Side-chain swaps in a minibinder against TonB

The target, from a TonB family energy transducer of Enterobacterales: MADWNSQLLAHLSRYKRYPAQAVRQRLQGVAQIRVTLDRTGNVLAVSLASSSGVMPLDKESVTLPQRAQPLPAPPAEVIGDNAQLTITIPISFDLREARR

The starting binder, 88 residues long: SEEEEEIERLVAEIKRLARELERLARENGGPRVRFELQLNRTPGGEPRFFAILIQVHSAEGDPEIERLIRQIERVQQRAYQVAARLRQ

Backbone model:
Amino acid sequence: MADWNSQLLAHLSRYKRYPAQAVRQRLQGVAQIRVTLDRTGNVLAVSLASSSGVMPLDKESVTLPQRAQPLPAPPAEVIGDNAQLTITIPISFDLREARR
Amino acid sequence: SEEEEEIERLVAEIKRLARELERLARENGGPRVRFELQLNRTPGGEPRFFAILIQVHSAEGDPEIERLIRQIERVQQRAYQVAARLRQ
């Protein structure tokens, strides 16, 4: 259970892109997104749950899950017999990690 | 610092709301709703917030659960904004 959360965040981090415009303007932030995925990790829907206050970061945040699919499949103890689940995930942008 | 104290208050509020959410979900015999809060530190010791709210089929039918989820999201967002100022 806790291992799935860590796997998911590490997976998303591999595909995250820091928008160049935000780097040039020295903008940072955290957006929260809602992601709906199926039992195999396919992304069915993404929406913005809370804005970072920085539009380029919000845009990257909502496009990231589809680019990164399939996501690590949710464990049976989390999804149970359901065909899909929706989770809220923070996507963080910190300048010390820019240019990666 | 004032920011660190505010973050601690906001984290405490998130934990309180998460307990209420879990209780309400269990009492209604409804969908499982799980919450996980993870705090990490940078190599320099600066705290970083990280929270995942796992929502399993709760959105469909219970406006109280939905309201609590949105409330948690708002408090989390404020905590992230305060933490970002510490990193500057």
């Amino acid at each position: 259970m806790a291992d799935w959360n860590s796997q998911l965040l590490a997976h998303l981090s591999r595909y995250k892109r820091y928008p160049a415009q935000a780097v040039r303007q020295r903008l940072q932030g955290v957006a929260q997104i809602r992601v709906t995925l199926d039992r195999t990790g396919n992304v069915l829907a993404v929406s913005l749950a809370s804005s970072s206050g920085v539009m380029p970061l919000d845009k990257e945040s909502v496009t990231l899950p589809q680019r990164a699919q399939p996501l690590p499949a949710p464990p049976a103890e989390v999804i149970g017999d359901n065909a899909q689940l929706t989770i809220t995930i923070p996507i963080s942008f910190d300048l010390r990690e820019a240019r990666r | 610092s004032e920011e660190e104290e505010e973050i601690e208050r906001l984290v405490a509020e998130i934990k309180r709301l998460a307990r209420e959410l879990e209780r309400l979900a269990r009492e209604n015999g409804g969908p499982r709703v799980r919450f996980e809060l993870q705090l990490n530190r940078t190599p320099g010791g600066e705290p970083r917030f990280f929270a995942i709210l796992i929502q399993v089929h709760s959105a469909e039918g219970d406006p109280e659960i939905e309201r609590l989820i949105r409330q948690i999201e708002r408090v989390q967002q404020r905590a992230y904004q305060v933490a970002a100022r510490l990193r500057q």

The site centres on a target strand running through L85, T86, I87, T88, I89 and P90, which pairs with the binder's second strand. On one side lie the target's helical residues A2, N5, L9 and V78. On the other, the binder's second helix crosses target V30, Q32 and R34 and reaches D94 and R96.

All structures and changes in binding described here come from computation, and none has been checked by measurement. Each step makes one or more swaps in the template, the best binder so far, and is compared with it.

1. Q: What does Q55V do in the binder's second strand? A: It gives a better predicted binder and is carried forward. Q55 makes a backbone hydrogen bond with target T86, whereas V55 only grazes target L85 and T86. These contacts do not explain the gain, but valine's preference for strands may help.

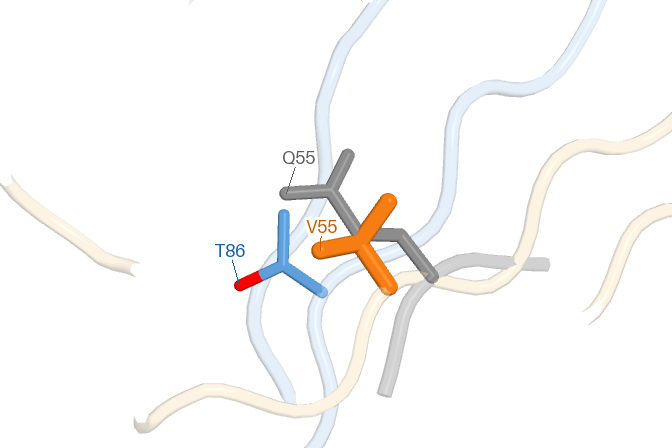
Q55V beside target T86, with the old side chain gray, the new one orange and target residues blue. The close-ups each come from a single predicted structure, whose polar contacts are dashed; the description keeps to bonds found in a majority of the models.

2. Q: How does the loop swap H57Y fare? A: Predicted affinity is about the same, so the template stays. H57 has no lasting target contact. Y57 rests against target N82, and binder I52 picks up target I89, but the added packing apparently counts for little.

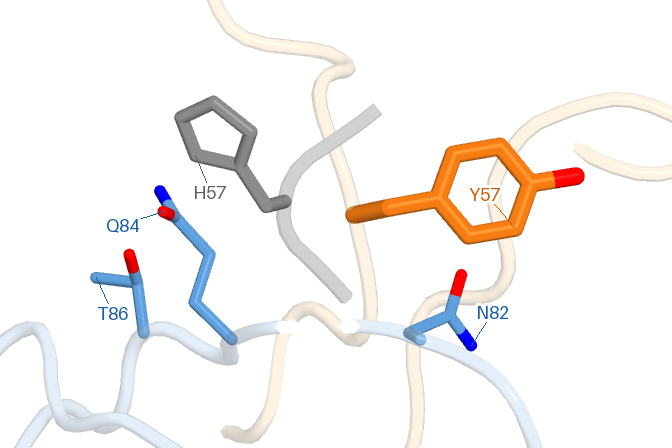
H57Y with target N82, Q84 and T86.

3. Q: What follows from I7L in the first helix together with E36F in the first strand? A: Predicted affinity is much higher, and both swaps enter the template. Binder position 7 makes no steady target contact either way. Position 36 trades a hydrogen bond to target N5 for packing on target A2. Binder I52 gains packing on target L9 and I89, and binder R32 bonds to the backbone of target V78. Replacing a charge with a nonpolar ring plausibly suits this helical surface, though neither swap can be credited alone.

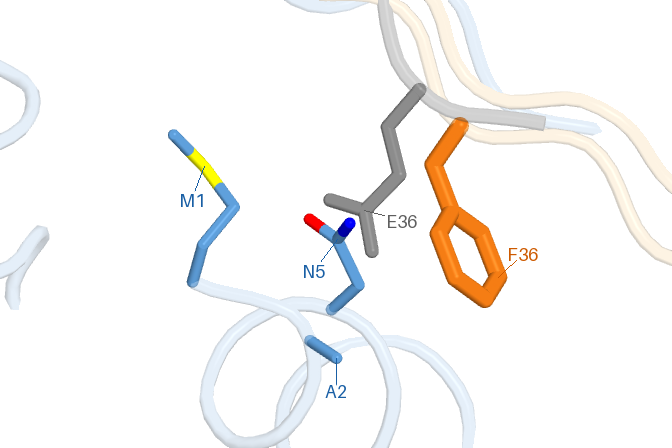
E36F with target M1, A2 and N5.

4. Q: What is the effect of S58I, in a binder loop? A: It is predicted to be tolerated, without gain, and is not kept. Neither serine nor isoleucine holds a contact with the target, so the extra nonpolar surface seems to go unused.

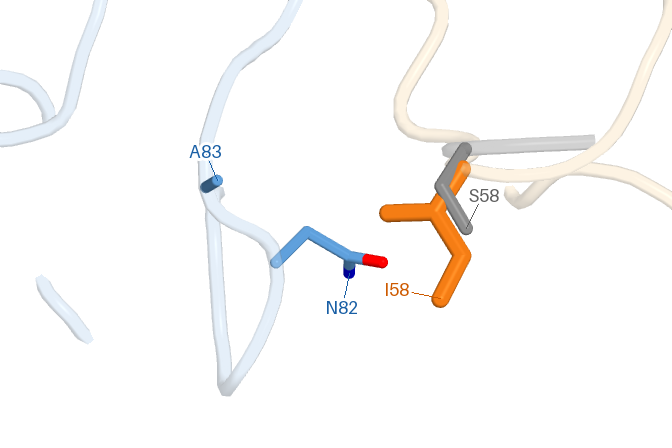
S58I near target N82 and A83.

5. Q: How do I52M and L53F, neighbours in the second strand, fare together? A: They make a poorer predicted binder and are dropped. M52 retains isoleucine's packing on target N5, L9, I87 and I89 and adds P90. F53 keeps the backbone bond with target T88 and packs against it, while binder E73 loses its own packing there and binder R32 loses its bond to target V78. The ring may crowd the space around T88, or flexible methionine may brace the strand less well.

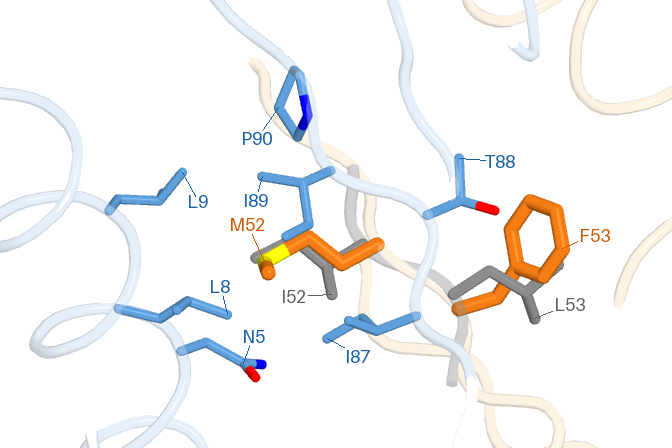
I52M and L53F with target N5, L9, I87, T88, I89 and P90.

6. Q: What happens with R70M and E73L in the second helix? A: Predicted affinity barely moves, and the template is unchanged. Binder position 70 only brushes the target before and after. E73 has a salt bridge with target R34 and both bonds to and packs on target T88. L73 gives these up, keeps the backbone hydrogen bond to target Q32 and packs on target A49. Nonpolar contact may offset the polar losses.

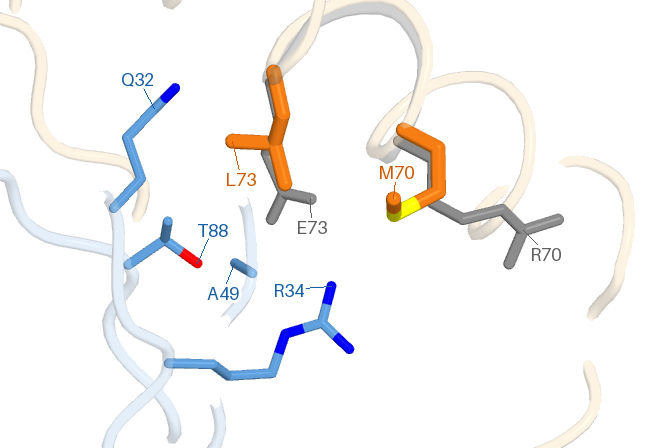
R70M and E73L with target Q32, R34, A49 and T88.

7. Q: What comes of R32M in the first strand with A51Y in the second? A: The pair is predicted to destabilize the complex severely and is discarded. M32 loses arginine's bond to the backbone of target V78. Where A51 scarcely reaches target T88 and P90, Y51 presses on target L9 and P90. The binder shifts: its I54 now pairs with target T88, its I52 leaves target N5 and L9, and its E46 loses a salt bridge with target R96. Tyrosine may be too large for this spot.

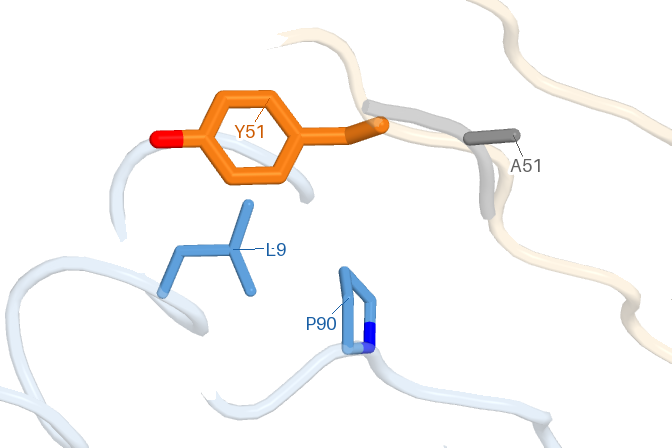
A51Y with target L9 and P90.

8. Q: How does E73Q fare in the second helix? A: Predicted affinity is far lower, so E73 stays. Q73 still bonds to and packs on target T88 but loses the salt bridge with target R34 and the backbone bond to target Q32. Binder R32 and V56 also let go of target V78. The missing charge is an incomplete explanation, since leucine lacks it too in step 6. Glutamine may instead seat the helix differently.

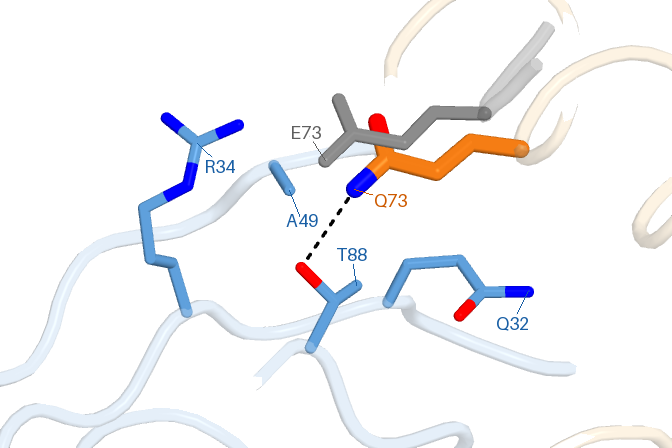
E73Q with target Q32, R34, A49 and T88.

9. Q: What does R87W do at the end of the second helix? A: It is predicted to be highly damaging and is not adopted. R87 forms a salt bridge with target D94, despite lying near the positive target R96. W87 has only a backbone hydrogen bond to R96. The binder moves on the target, and the bridge from binder E46 to target R96 breaks too. These charge pairs probably help hold the binder in position.

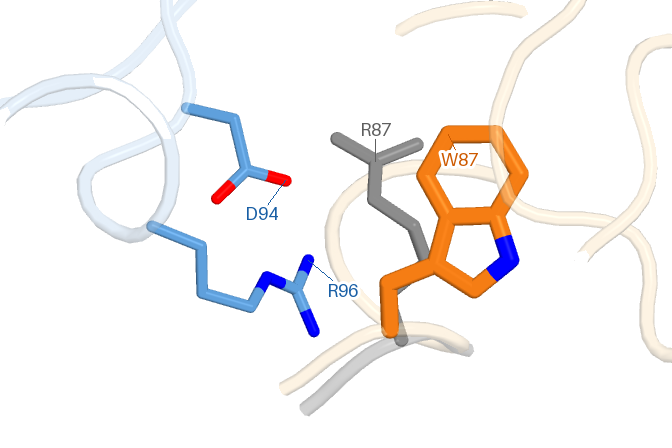
R87W with target D94 and R96.

10. Q: What results from L53W in the second strand with the loop swap S58L? A: This is a much poorer predicted binder, and the template stands. W53 keeps the backbone bond with target T88 and adds packing there, but binder R32 loses target V78 and binder V56 loses target I79. Position 58 still has no steady target contact. With step 5, this suggests that large rings fit badly at binder position 53, although neither ring is tried alone.

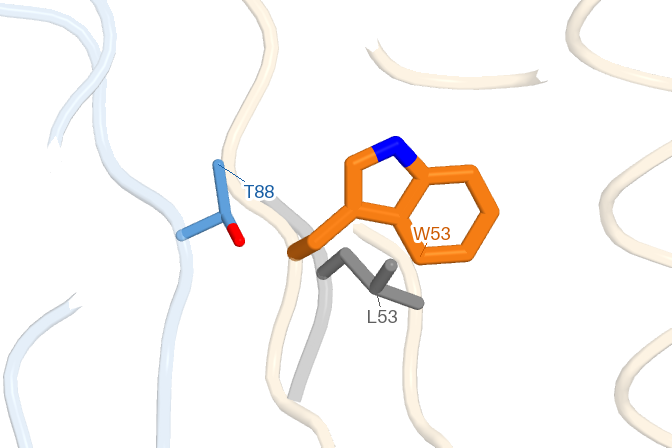
L53W beside target T88.

11. Q: What is the effect of R32Q in the first strand? A: Predicted affinity is essentially level, and the swap is left out. The shorter glutamine loses the hydrogen bond to the backbone of target V78, while binder R34 gains packing on that valine. The bond appears dispensable, which points toward A51Y as the likelier cause of the loss in step 7.

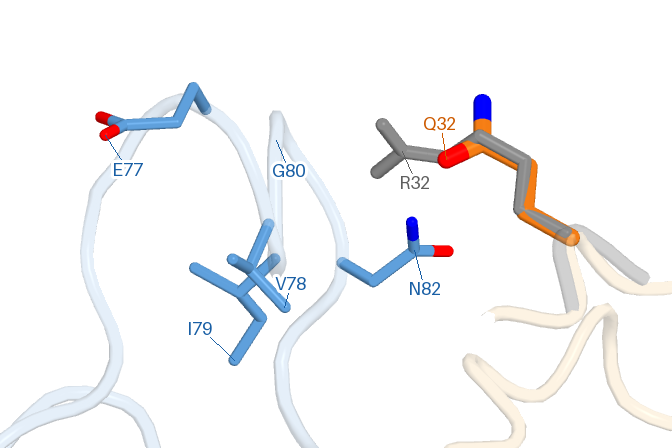
R32Q with target E77, V78, I79, G80 and N82.

12. Q: How does R32L fare with E66I in the second helix? A: The pair is predicted to be neutral and is not retained. L32 loses the bond to target V78, and I66 loses glutamate's faint contact with target R34. Binder R70 comes near that like-charged arginine, and binder V56 leaves target V78. Both swapped positions seem peripheral.

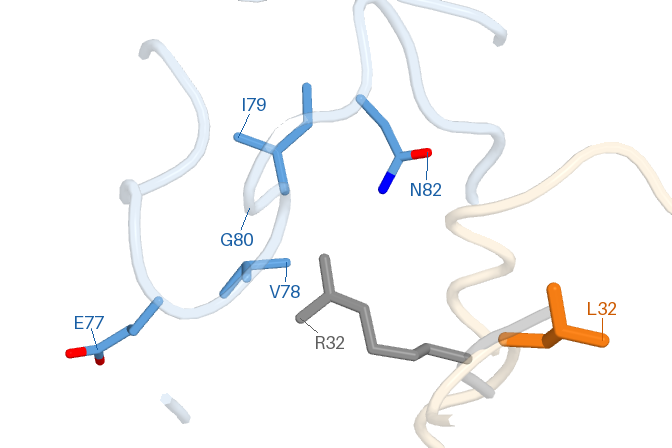
R32L with target E77, V78, I79, G80 and N82.

13. Q: What does E73L do by itself? A: It leaves predicted affinity about where it is, so the template keeps E73. Leucine loses the contacts with target R34 and T88 but preserves the backbone bond to target Q32, which glutamine loses in step 8. The salt bridge thus looks optional, and the placement of the helix may matter more.

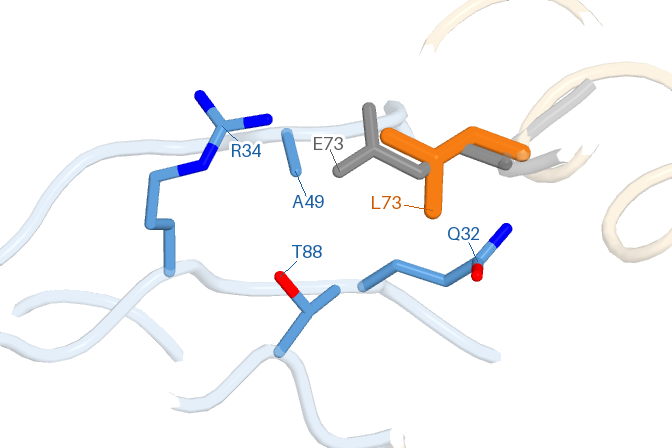
E73L with target Q32, R34, A49 and T88.

14. Q: What follows from Q77Y and R87E, both in the second helix? A: Together they are predicted to destabilize the complex greatly, and neither is kept. Y77 still bonds to the backbone of target V30 and S51, but only packs on target Q32 and S50, where glutamine makes hydrogen bonds. E87 cannot form a salt bridge with the negative target D94, and binder E46 again loses target R96. This echoes step 9, though tyrosine may share the blame.

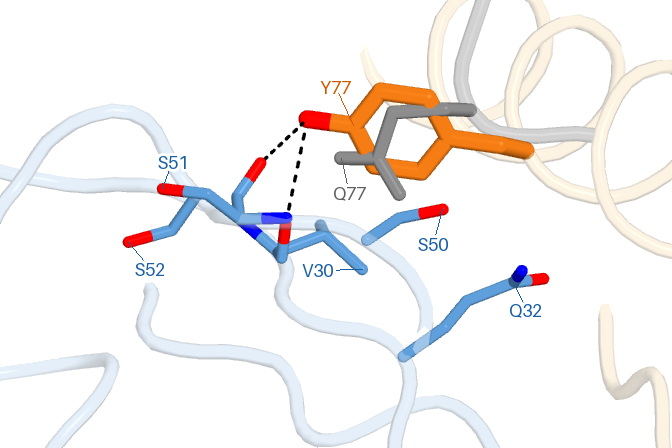
Q77Y with target V30, Q32, S50, S51 and S52.

15. Q: How do R32N and F36W fare in the first strand? A: They are predicted to be tolerated but bring no advantage, so the template holds. N32 loses the bond to target V78, which binder R34 now packs on. W36 lies against target N5 and L9, in place of phenylalanine's contact with target A2. This helical surface seems to accept either ring.

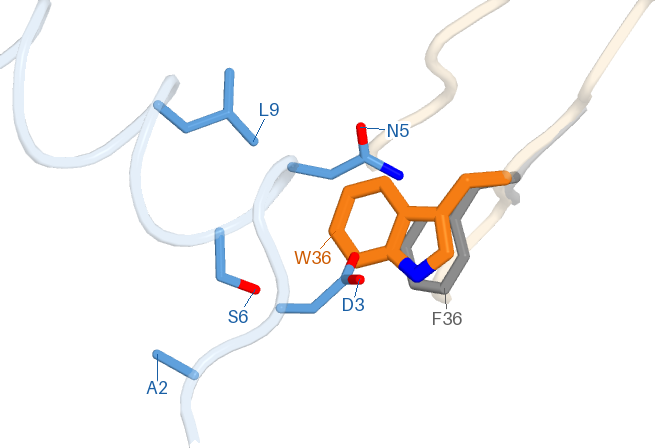
F36W with target A2, N5, S6 and L9.

16. Q: What happens when V56I, in the second strand, accompanies E73L? A: The predicted binder is neither better nor poorer, and both swaps are set aside. V56 packs on target V78, I79, N82 and L85, while I56 keeps only V78 and N82. L73 again trades target R34 and T88 for A49 and holds its backbone bond to Q32. Since E73L is neutral alone, the extra carbon at position 56 appears to add nothing.

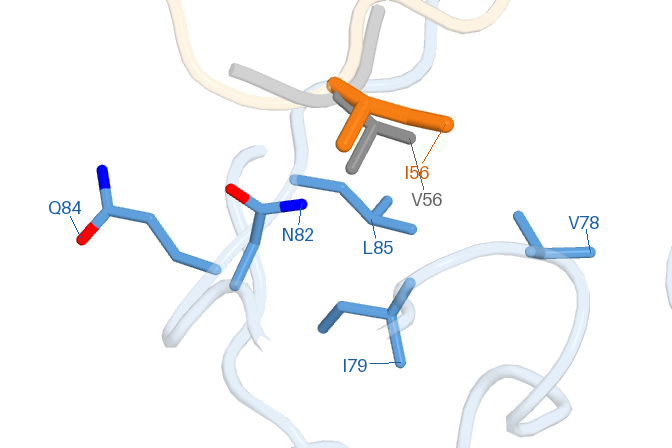
V56I with target V78, I79, N82, Q84 and L85.

17. Q: What comes of L53I in the second strand with the loop swap H57N? A: The pair is predicted to be advantageous and joins the template. I53 keeps the backbone bond with target T88 and adds packing on it. N57 grazes target N82, as histidine does, and also Q84. Binder R32 and V56 lose contacts with target V78, and V56 with I79. The rings at position 53 also pack on T88, so isoleucine's compact, strand-favoring shape is a likelier reason, but N57 may contribute.

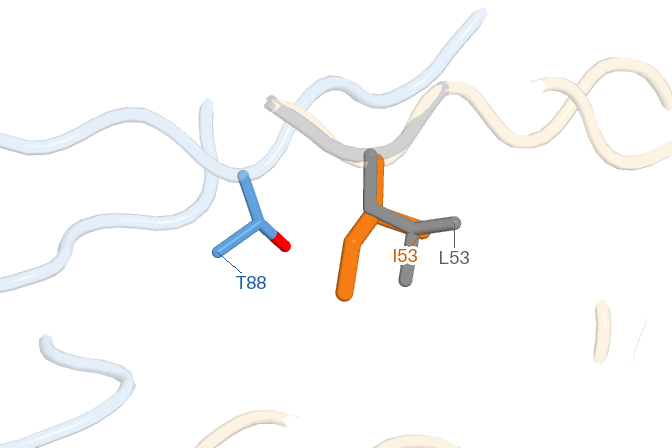
L53I beside target T88.

18. Q: What do Q76M and A84E do in the second helix? A: Predicted affinity is little changed, and the template remains. M76 replaces a hydrogen bond to target Q32 with packing. E84 bonds to and packs on target Q28, whereas alanine has no steady contact. Along the paired strand, binder V56 regains target I79 but loses L85, and binder I54 loses target V78. The gains and losses may cancel.

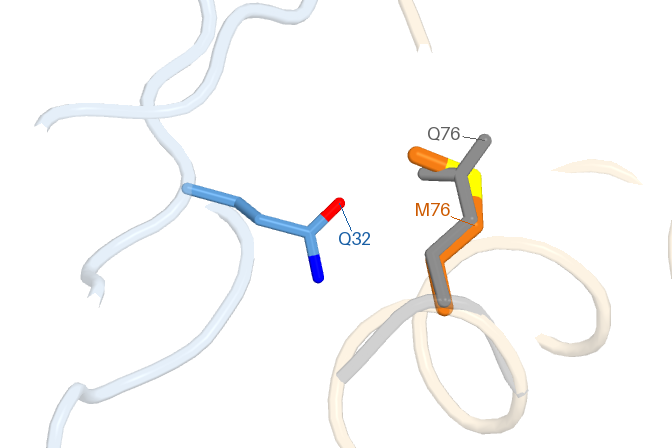
Q76M beside target Q32.

The best design is the template from step 17, which carries I7L, E36F, L53I, Q55V and H57N. It is a far better predicted binder than the start, and its interface is modelled with confidence.

Its sequence: SEEEEELERLVAEIKRLARELERLARENGGPRVRFFLQLNRTPGGEPRFFAIIIVVNSAEGDPEIERLIRQIERVQQRAYQVAARLRQ

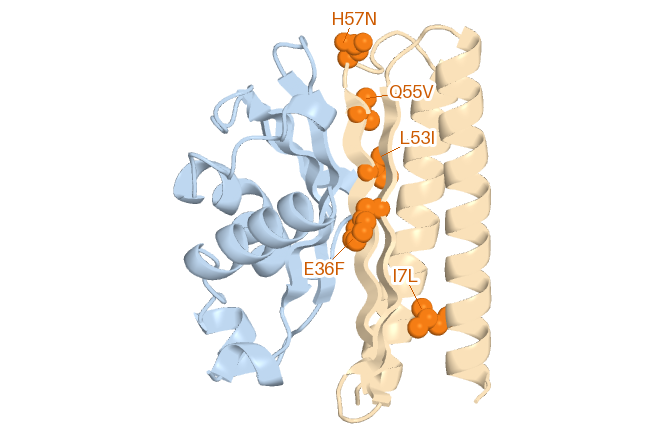
The final complex, with the target pale blue, the binder pale orange and side chains that differ from the start as orange spheres.

What does this target want from a binder? The predictions favor a paired strand with compact, branched, nonpolar side chains. In the final model, binder I53 and V55 make backbone bonds with target T88 and T86. Binder F50, I52, I54 and V56 cover the nonpolar surface that includes target W4, L9, V78, L85, I87 and I89. Beside them, an aromatic residue at binder position 36 suits the target's first helix.

On the binder's second helix, the favored design has Q77 hydrogen bonding around target V30, Q32, S50 and S51, and Y80 packing on target V30, Q32 and P90. Position 73 takes glutamate or leucine, both of which preserve the backbone bond to target Q32. Binder R87 and E46 supply opposite charges to target D94 and R96.

The predictions argue against glutamine at binder position 73 and against giving up R87. Large rings at 51, 53 and 77 also look risky, though each is seen only alongside another swap. Binder positions 32, 58, 66 and 70 appear permissive, and extra contacts alone are no reliable sign of higher predicted affinity.